Side-chain changes in a minibinder against a DUF3237 protein

The target is a DUF3237 domain-containing protein from Actinomycetota.

Target sequence: MPELEHFCTIEARMSPRMVGRTPAGTRIDFAFQGVATGPHWEGERPVSGVDYATVRGDGNMDLDIRATIGEKRETVAYRATGVSVVKEDQSAEINELLTFQTGNEDLAWLNDRIGVAIGKGAEGQLNIEIYLVKR

Starting binder sequence: MTKKERIKAERKAVEKKFYKKRDPVNGKFFRIAMPLFMDYPAAAVGMDGKSKEFLKGDKEFIKKWNKEEKKFKKKVAPLEKEYRKDMAKVN

Predicted starting complex, target first:
Amino acid sequence: MPELEHFCTIEARMSPRMVGRTPAGTRIDFAFQGVATGPHWEGERPVSGVDYATVRGDGNMDLDIRATIGEKRETVAYRATGVSVVKEDQSAEINELLTFQTGNEDLAWLNDRIGVAIGKGAEGQLNIEIYLVKR
Amino acid sequence: MTKKERIKAERKAVEKKFYKKRDPVNGKFFRIAMPLFMDYPAAAVGMDGKSKEFLKGDKEFIKKWNKEEKKFKKKVAPLEKEYRKDMAKVN
Repeated sequence: MPELEHFCTIEARMSPRMVGRTPAGTRIDFAFQGVATGPHWEGERPVSGVDYATVRGDGNMDLDIRATIGEKRETVAYRATGVSVVKEDQSAEINELLTFQTGNEDLAWLNDRIGVAIGKGAEGQLNIEIYLVKR
Repeated sequence: MTKKERIKAERKAVEKKFYKKRDPVNGKFFRIAMPLFMDYPAAAVGMDGKSKEFLKGDKEFIKKWNKEEKKFKKKVAPLEKEYRKDMAKVN
């Protein structure tokens, strides 16, 4: 049975950029910026990235994310895929799978881990909880 | 307080001021724009992207989205200008 451990909480804000309607769905990019807090560092670290989303025919979204947590030598990059379920109240339920890349020695163990995330989006704001799959 | 700590605190204050003004504008845009994906679903227009129904729905969706995006950008632009000006003063 896989177990999860909390990695960090992300609070961020989105800025949309419409790409357009395509046979695959409506392509829209969501740039986001925010902060990450968690047990692996003191205080807040900056987060920035882009979700290269596709809005499906049912109105829900397929997610394709490239992002960084931290800056300079503390930077951890992650990529995520997932799905977002858009509710009638226009909030979104967010579900992601993650992998990480970093050259930071203190966080280098992330390079060999995978994560999952759950979160909520509303009114252009995101709250995401990232968990790592325990070995 | 060190110079680095003061600069960090001042930048945080500038960010807080900016988001206090922008967050309501951002929220309104998302409340209006996100339902458009439900009103104009891609599945209703066919898979090849060339049907008459797809092209008509695409034009209506893009027109409504662009109208709301333009309103959003017009409201946010002066806030972004103020943010850059305030941030440039932090030394």

Every structure and every effect on binding described here is a computed prediction about the interface, not a measurement.

What does A42R, near the end of the binder's first helix, do to the starting template?

Result: Predicted affinity holds level. Alanine rests against target Gly25, whereas arginine only grazes target Gly57 and finds no steady partner for its charge. The template keeps alanine.

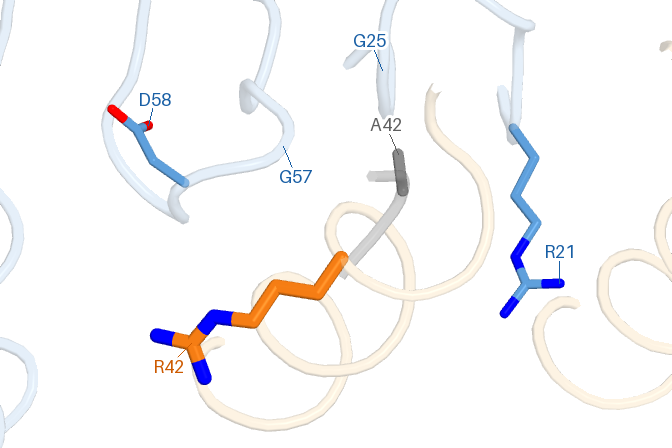
A42R near target Gly25 and Gly57, with the old side chain gray, the new one orange and target residues blue. Here and below, any dashes link polar atoms that lie close in one sampled model; some don't hold up in repeat predictions, and the text doesn't count them.

What happens when I62F puts an aromatic ring on the second helix?

Result: Predicted affinity rises. Isoleucine has no lasting contact with the target, but phenylalanine reaches target Met18 and Gly20. The ring probably suits this spot because methionine is nonpolar and glycine leaves the strand's backbone accessible. This variant becomes the template.

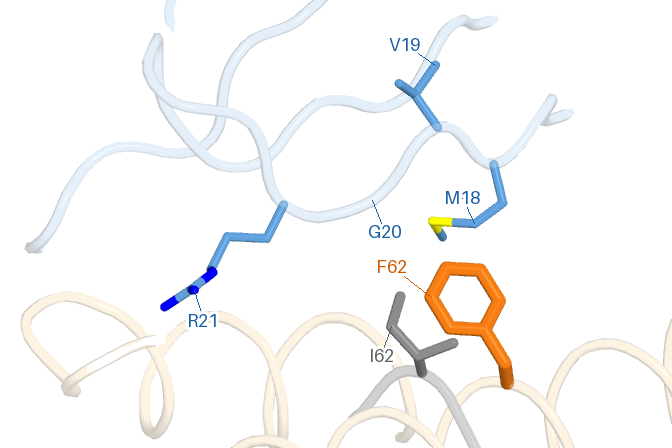
I62F beside target Met18 and Gly20.

How does the binder fare with F30Y in the first helix and F62V in the second?

Result: It is a far poorer predicted binder. Tyrosine keeps the ring's contacts with target Met14, Pro16, Phe30, Glu123 and Gly124, while valine loses target Met18 and Gly20. Lost packing or an awkwardly buried hydroxyl could be responsible, and the pair cannot tell us which. Neither change is kept.

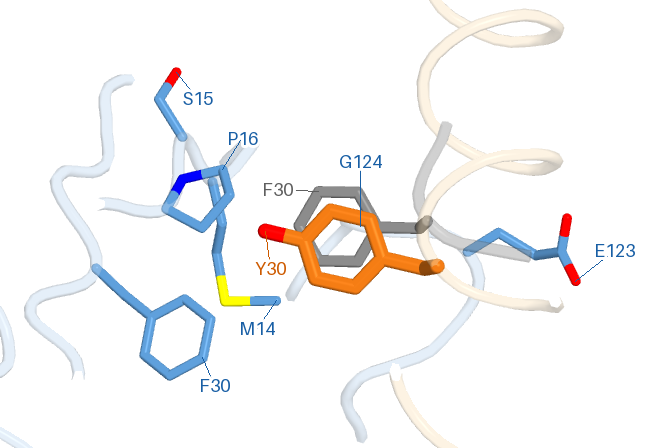
F30Y among target Met14, Pro16, Phe30 and Glu123.

What follows from P41N, late in the first helix?

Result: The predicted effect is strongly positive. Proline only brushes target Thr26. Asparagine hydrogen-bonds to that threonine and to the backbone of target Arg56, and lies against target Thr26 and Val55. These polar links plausibly explain the gain, though removing proline may also ease the helix. The change enters the template.

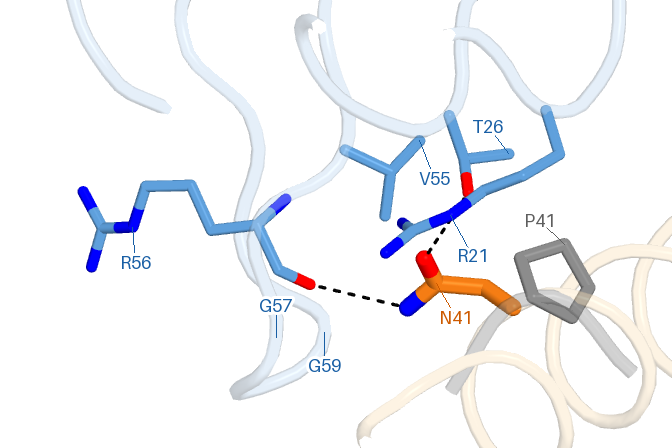
P41N with target Thr26, Val55 and Arg56.

Suppose F30I trades a first-helix ring for a branched chain: what then?

Result: Predicted binding is about the same. Of the ring's partners, isoleucine retains only target Pro16, while binder Met34 picks up target Ile28. The contacts do not explain why so much lost packing is tolerated. Phenylalanine stays.

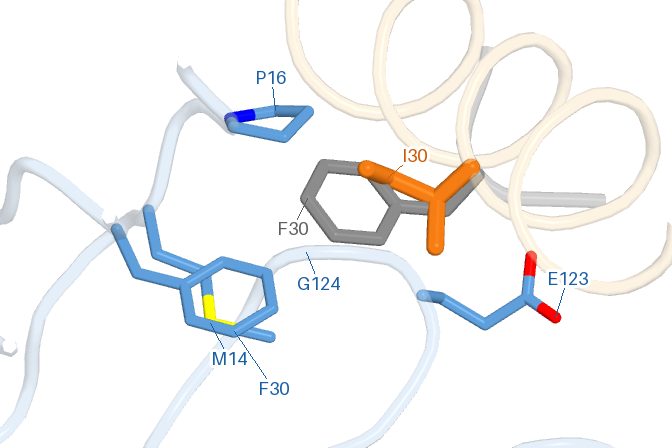
F30I near target Met14, Pro16 and Phe30.

And M34I, one helical turn along?

Result: The predicted effect is neutral. Isoleucine still meets target Gln90 but lets go of target Phe30, which binder Phe37 now touches, perhaps in compensation. The template retains methionine.

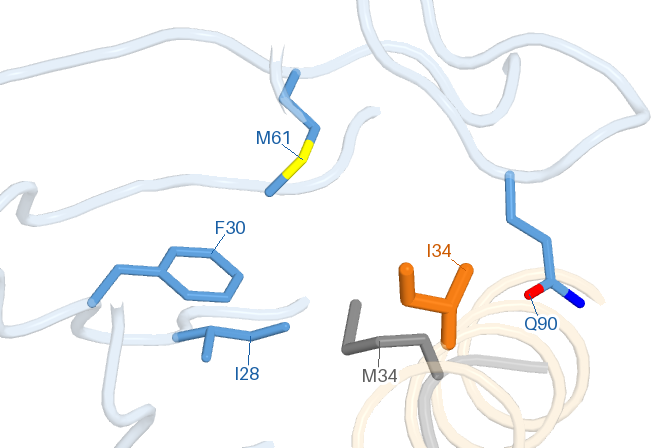
M34I with target Phe30 and Gln90.

What comes of pairing Y19R in the first helix with F54I in the second?

Result: Predicted affinity hardly moves. Tyrosine lies against target Arg13; arginine instead forms a salt bridge with target Glu11 while bringing like charge near that same Arg13, so attraction and repulsion may cancel. Isoleucine preserves phenylalanine's contact with target Arg21. Both changes are set aside.

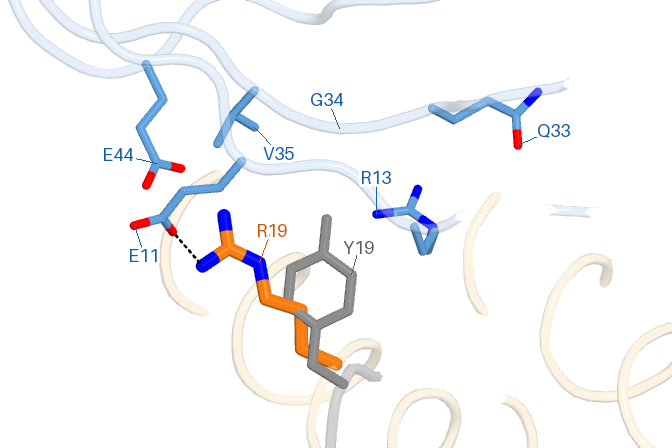
Y19R near target Glu11 and Arg13.

What does reversing a first-helix charge with R22D do?

Result: It is expected neither to help nor to hurt. Arginine's hydrogen bonds to target Ser15 and the backbone of target Met14 give way to a salt bridge with target Arg13, apparently an even exchange. The template is unchanged.

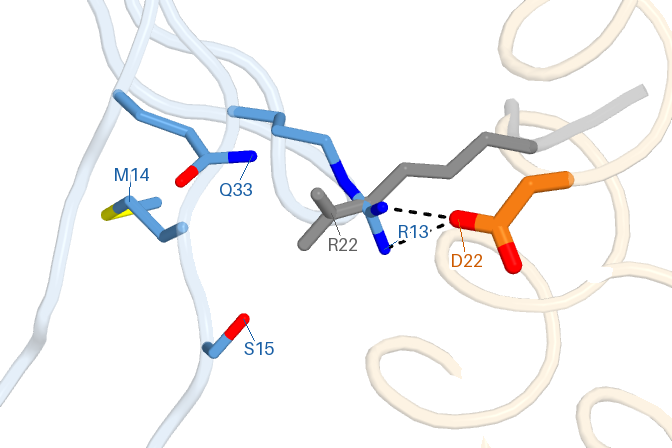
R22D beside target Arg13, Met14 and Ser15.

How about G49L, in the loop between the helices, with W65F in the second helix?

Result: The pair makes a better predicted binder. Glycine has no steady partner, whereas leucine settles against target Arg21, Thr22 and Pro23. The smaller ring at binder position 65 keeps target Met18 but gives up target Pro16 and Ile28. The new loop packing is a likely contributor, although neither change is tested alone. Both join the template.

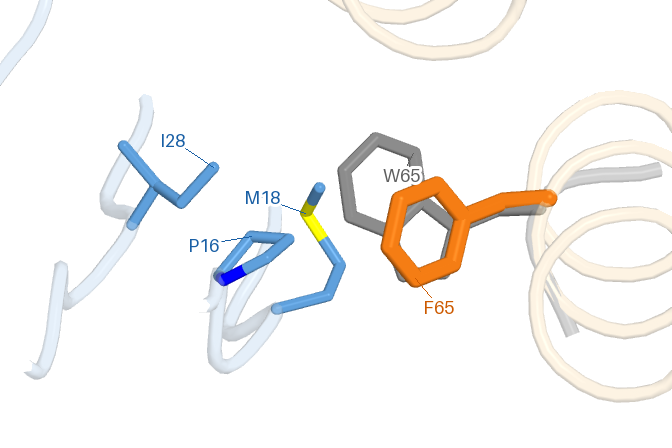
W65F with target Pro16, Met18 and Ile28.

Does adding a hydroxyl to that ring, through F65Y, matter?

Result: Predicted affinity is essentially unchanged. Either ring leans on target Met18, and the hydroxyl adds no contact. Phenylalanine remains.

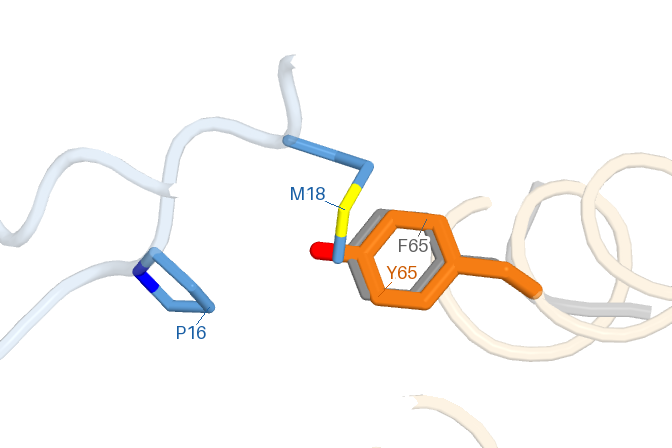
F65Y near target Pro16 and Met18.

What if R22V in the first helix accompanies F54E in the second?

Result: Predicted affinity falls. Valine loses arginine's now faint contact with target Ser15. Glutamate stays against target Arg21, as phenylalanine does, and adds a salt bridge and a backbone hydrogen bond to it. The contacts alone do not explain the decline; stripping water from the charges may be costly, or valine may suit the helix poorly. The pair is dropped.

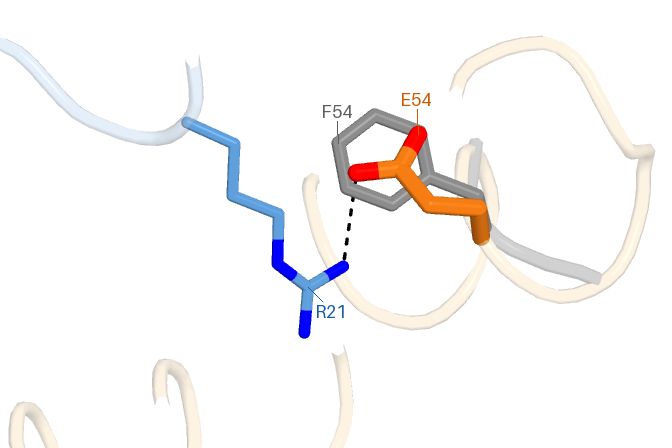
F54E beside target Arg21.

Where do M34A in the first helix and F65L in the second take us?

Result: The predicted effect is strongly negative. Alanine keeps target Gln90 but loses target Phe30, and leucine replaces the ring against target Met18. Since M34I also loses target Phe30 without penalty, that contact alone is an unlikely explanation. Shrinking both side chains may leave too little nonpolar bulk. The template stands.

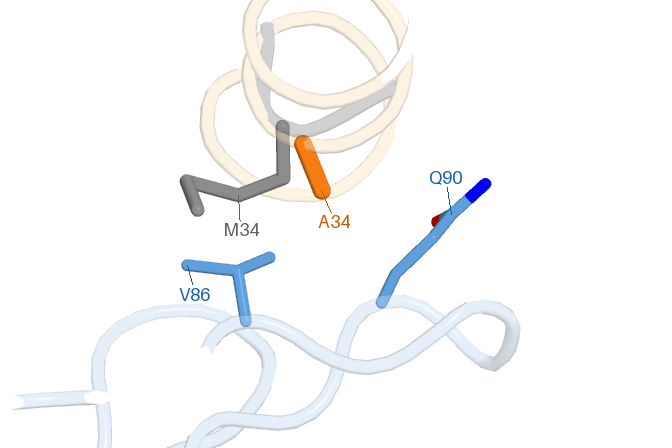
M34A near target Val86 and Gln90, with the old binder overlaid on the new pose.

What is the effect of Y19L in the first helix?

Result: The variant is a comparable predicted binder. Leucine lies along target Arg13 as tyrosine does, suggesting that this contact needs no ring. The change is not carried forward.

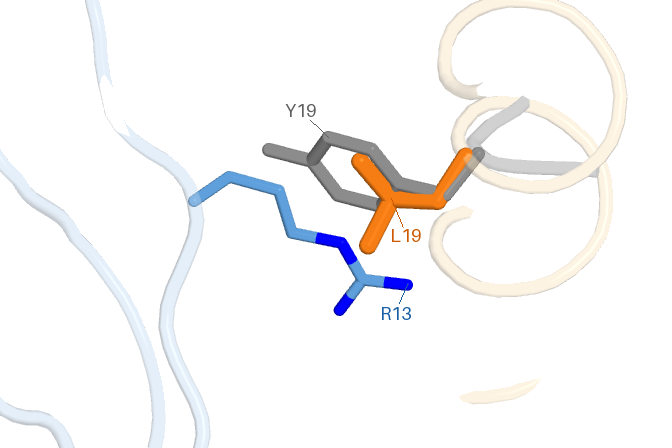
Y19L beside target Arg13.

How does the interface take F61W, a larger ring on the second helix?

Result: This change is expected to hurt. Both rings touch target Met18, but binder Leu49 loses its contact with target Arg21. The extra bulk may disturb nearby packing while gaining no new partner. Phenylalanine is kept.

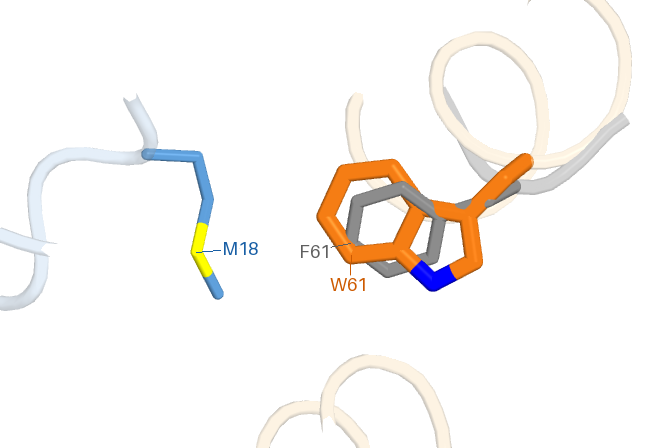
F61W beside target Met18.

And the same substitution next door, F62W?

Result: Predicted affinity stays about level. Tryptophan holds on to target Met18 and trades target Gly20 for Val19, so either ring seems able to cover this strand. The template stays as it is.

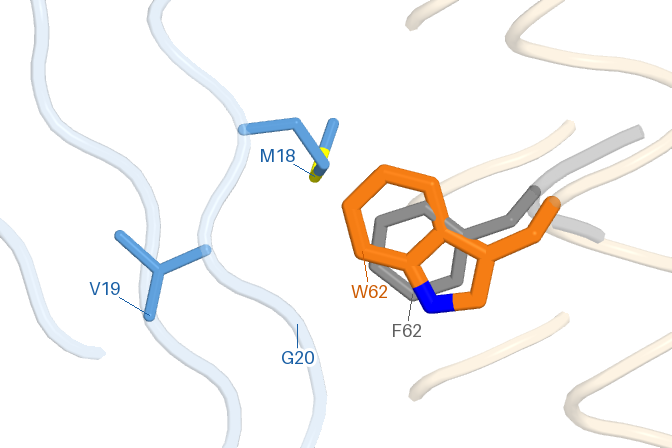
F62W with target Met18, Val19 and Gly20.

What do the neighboring first-helix changes N26M and G27A do together?

Result: Their predicted effect is neutral. Asparagine's hydrogen bond to the backbone of target Met14 is replaced by methionine packing against target Ser15, and alanine meets target Glu123 more fully than glycine does. Packing may offset the lost bond. Neither is adopted.

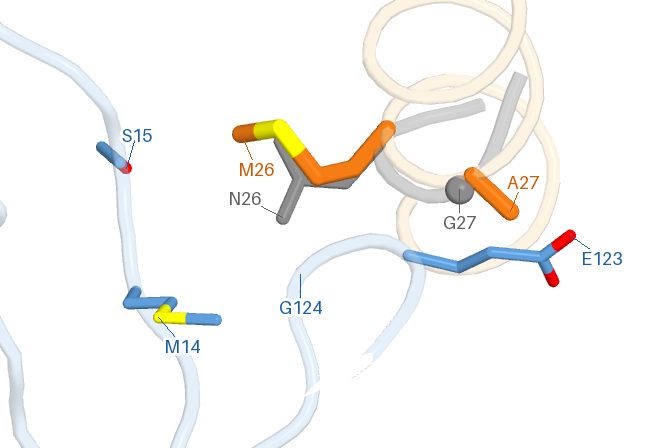
N26M and G27A near target Met14, Ser15 and Glu123.

What happens with N41H, late in the first helix?

Result: Predicted binding is much as before. Histidine reproduces the hydrogen bonds to target Thr26 and the target Arg56 backbone, along with the packing on target Val55. This suggests that the interactions matter more than which residue supplies them. Asparagine stays.

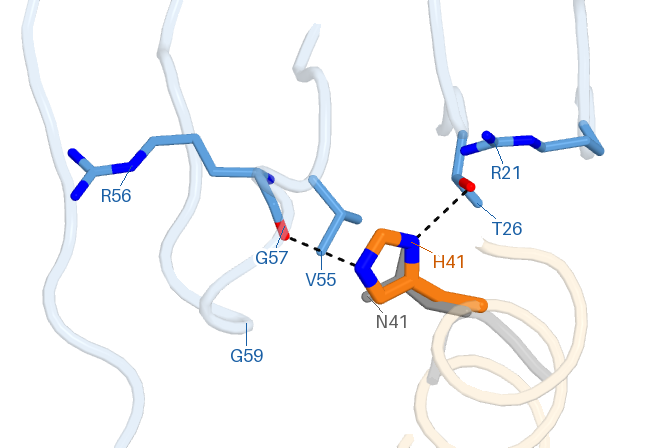
N41H with target Thr26, Val55 and Arg56.

How does A44Q, at the end of the first helix, combine with F62P in the second?

Result: Predicted affinity falls sharply. Glutamine only skims target Arg21, where alanine sits snugly. Proline keeps target Met18 but loses target Gly20, and binder Leu49 parts from target Thr22 and Pro23. Lacking a backbone amide hydrogen, proline may distort the helix, though the two changes cannot be separated. Both are discarded.

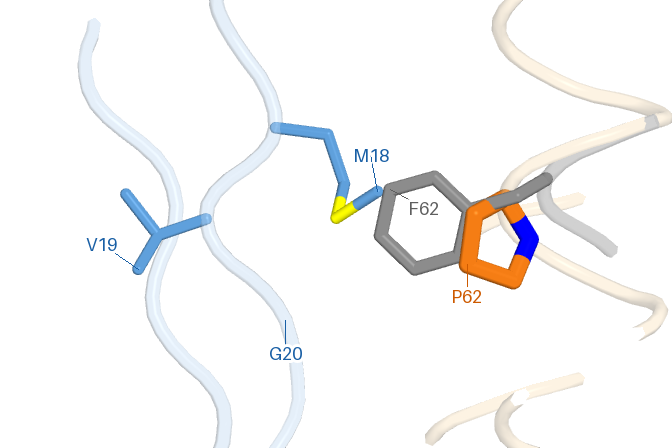
F62P near target Met18, Val19 and Gly20.

The best design overall carries P41N, G49L, I62F and W65F, and is a far better predicted binder than the start.

Its sequence: MTKKERIKAERKAVEKKFYKKRDPVNGKFFRIAMPLFMDYNAAAVGMDLKSKEFLKGDKEFFKKFNKEEKKFKKKVAPLEKEYRKDMAKVN

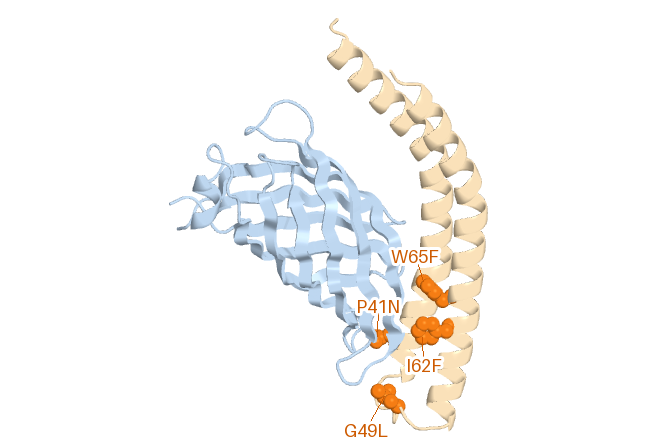
The final complex, with the target pale blue, the binder pale orange and side chains that differ from the start as orange spheres.

So what does this target want? The predictions favor an aromatic ring at binder position 62, over target Met18, and a hydrogen-bonding asparagine or histidine at 41, facing target Thr26 and Arg56. They also favor leucine at 49, against target Arg21 to Pro23, together with phenylalanine or tyrosine at 65. Binder Phe30, Met34, Phe37 and Met38 supply further nonpolar packing, with isoleucine tolerated at 30 or 34, while rearranging contacts around target Arg13 brings no predicted gain.

The predictions disfavor tryptophan at binder position 61. From paired changes, and so less certainly, they also argue against valine or proline at 62, shrinking 34 and 65 together, and combining valine at 22 with glutamate at 54, even though that adds a salt bridge.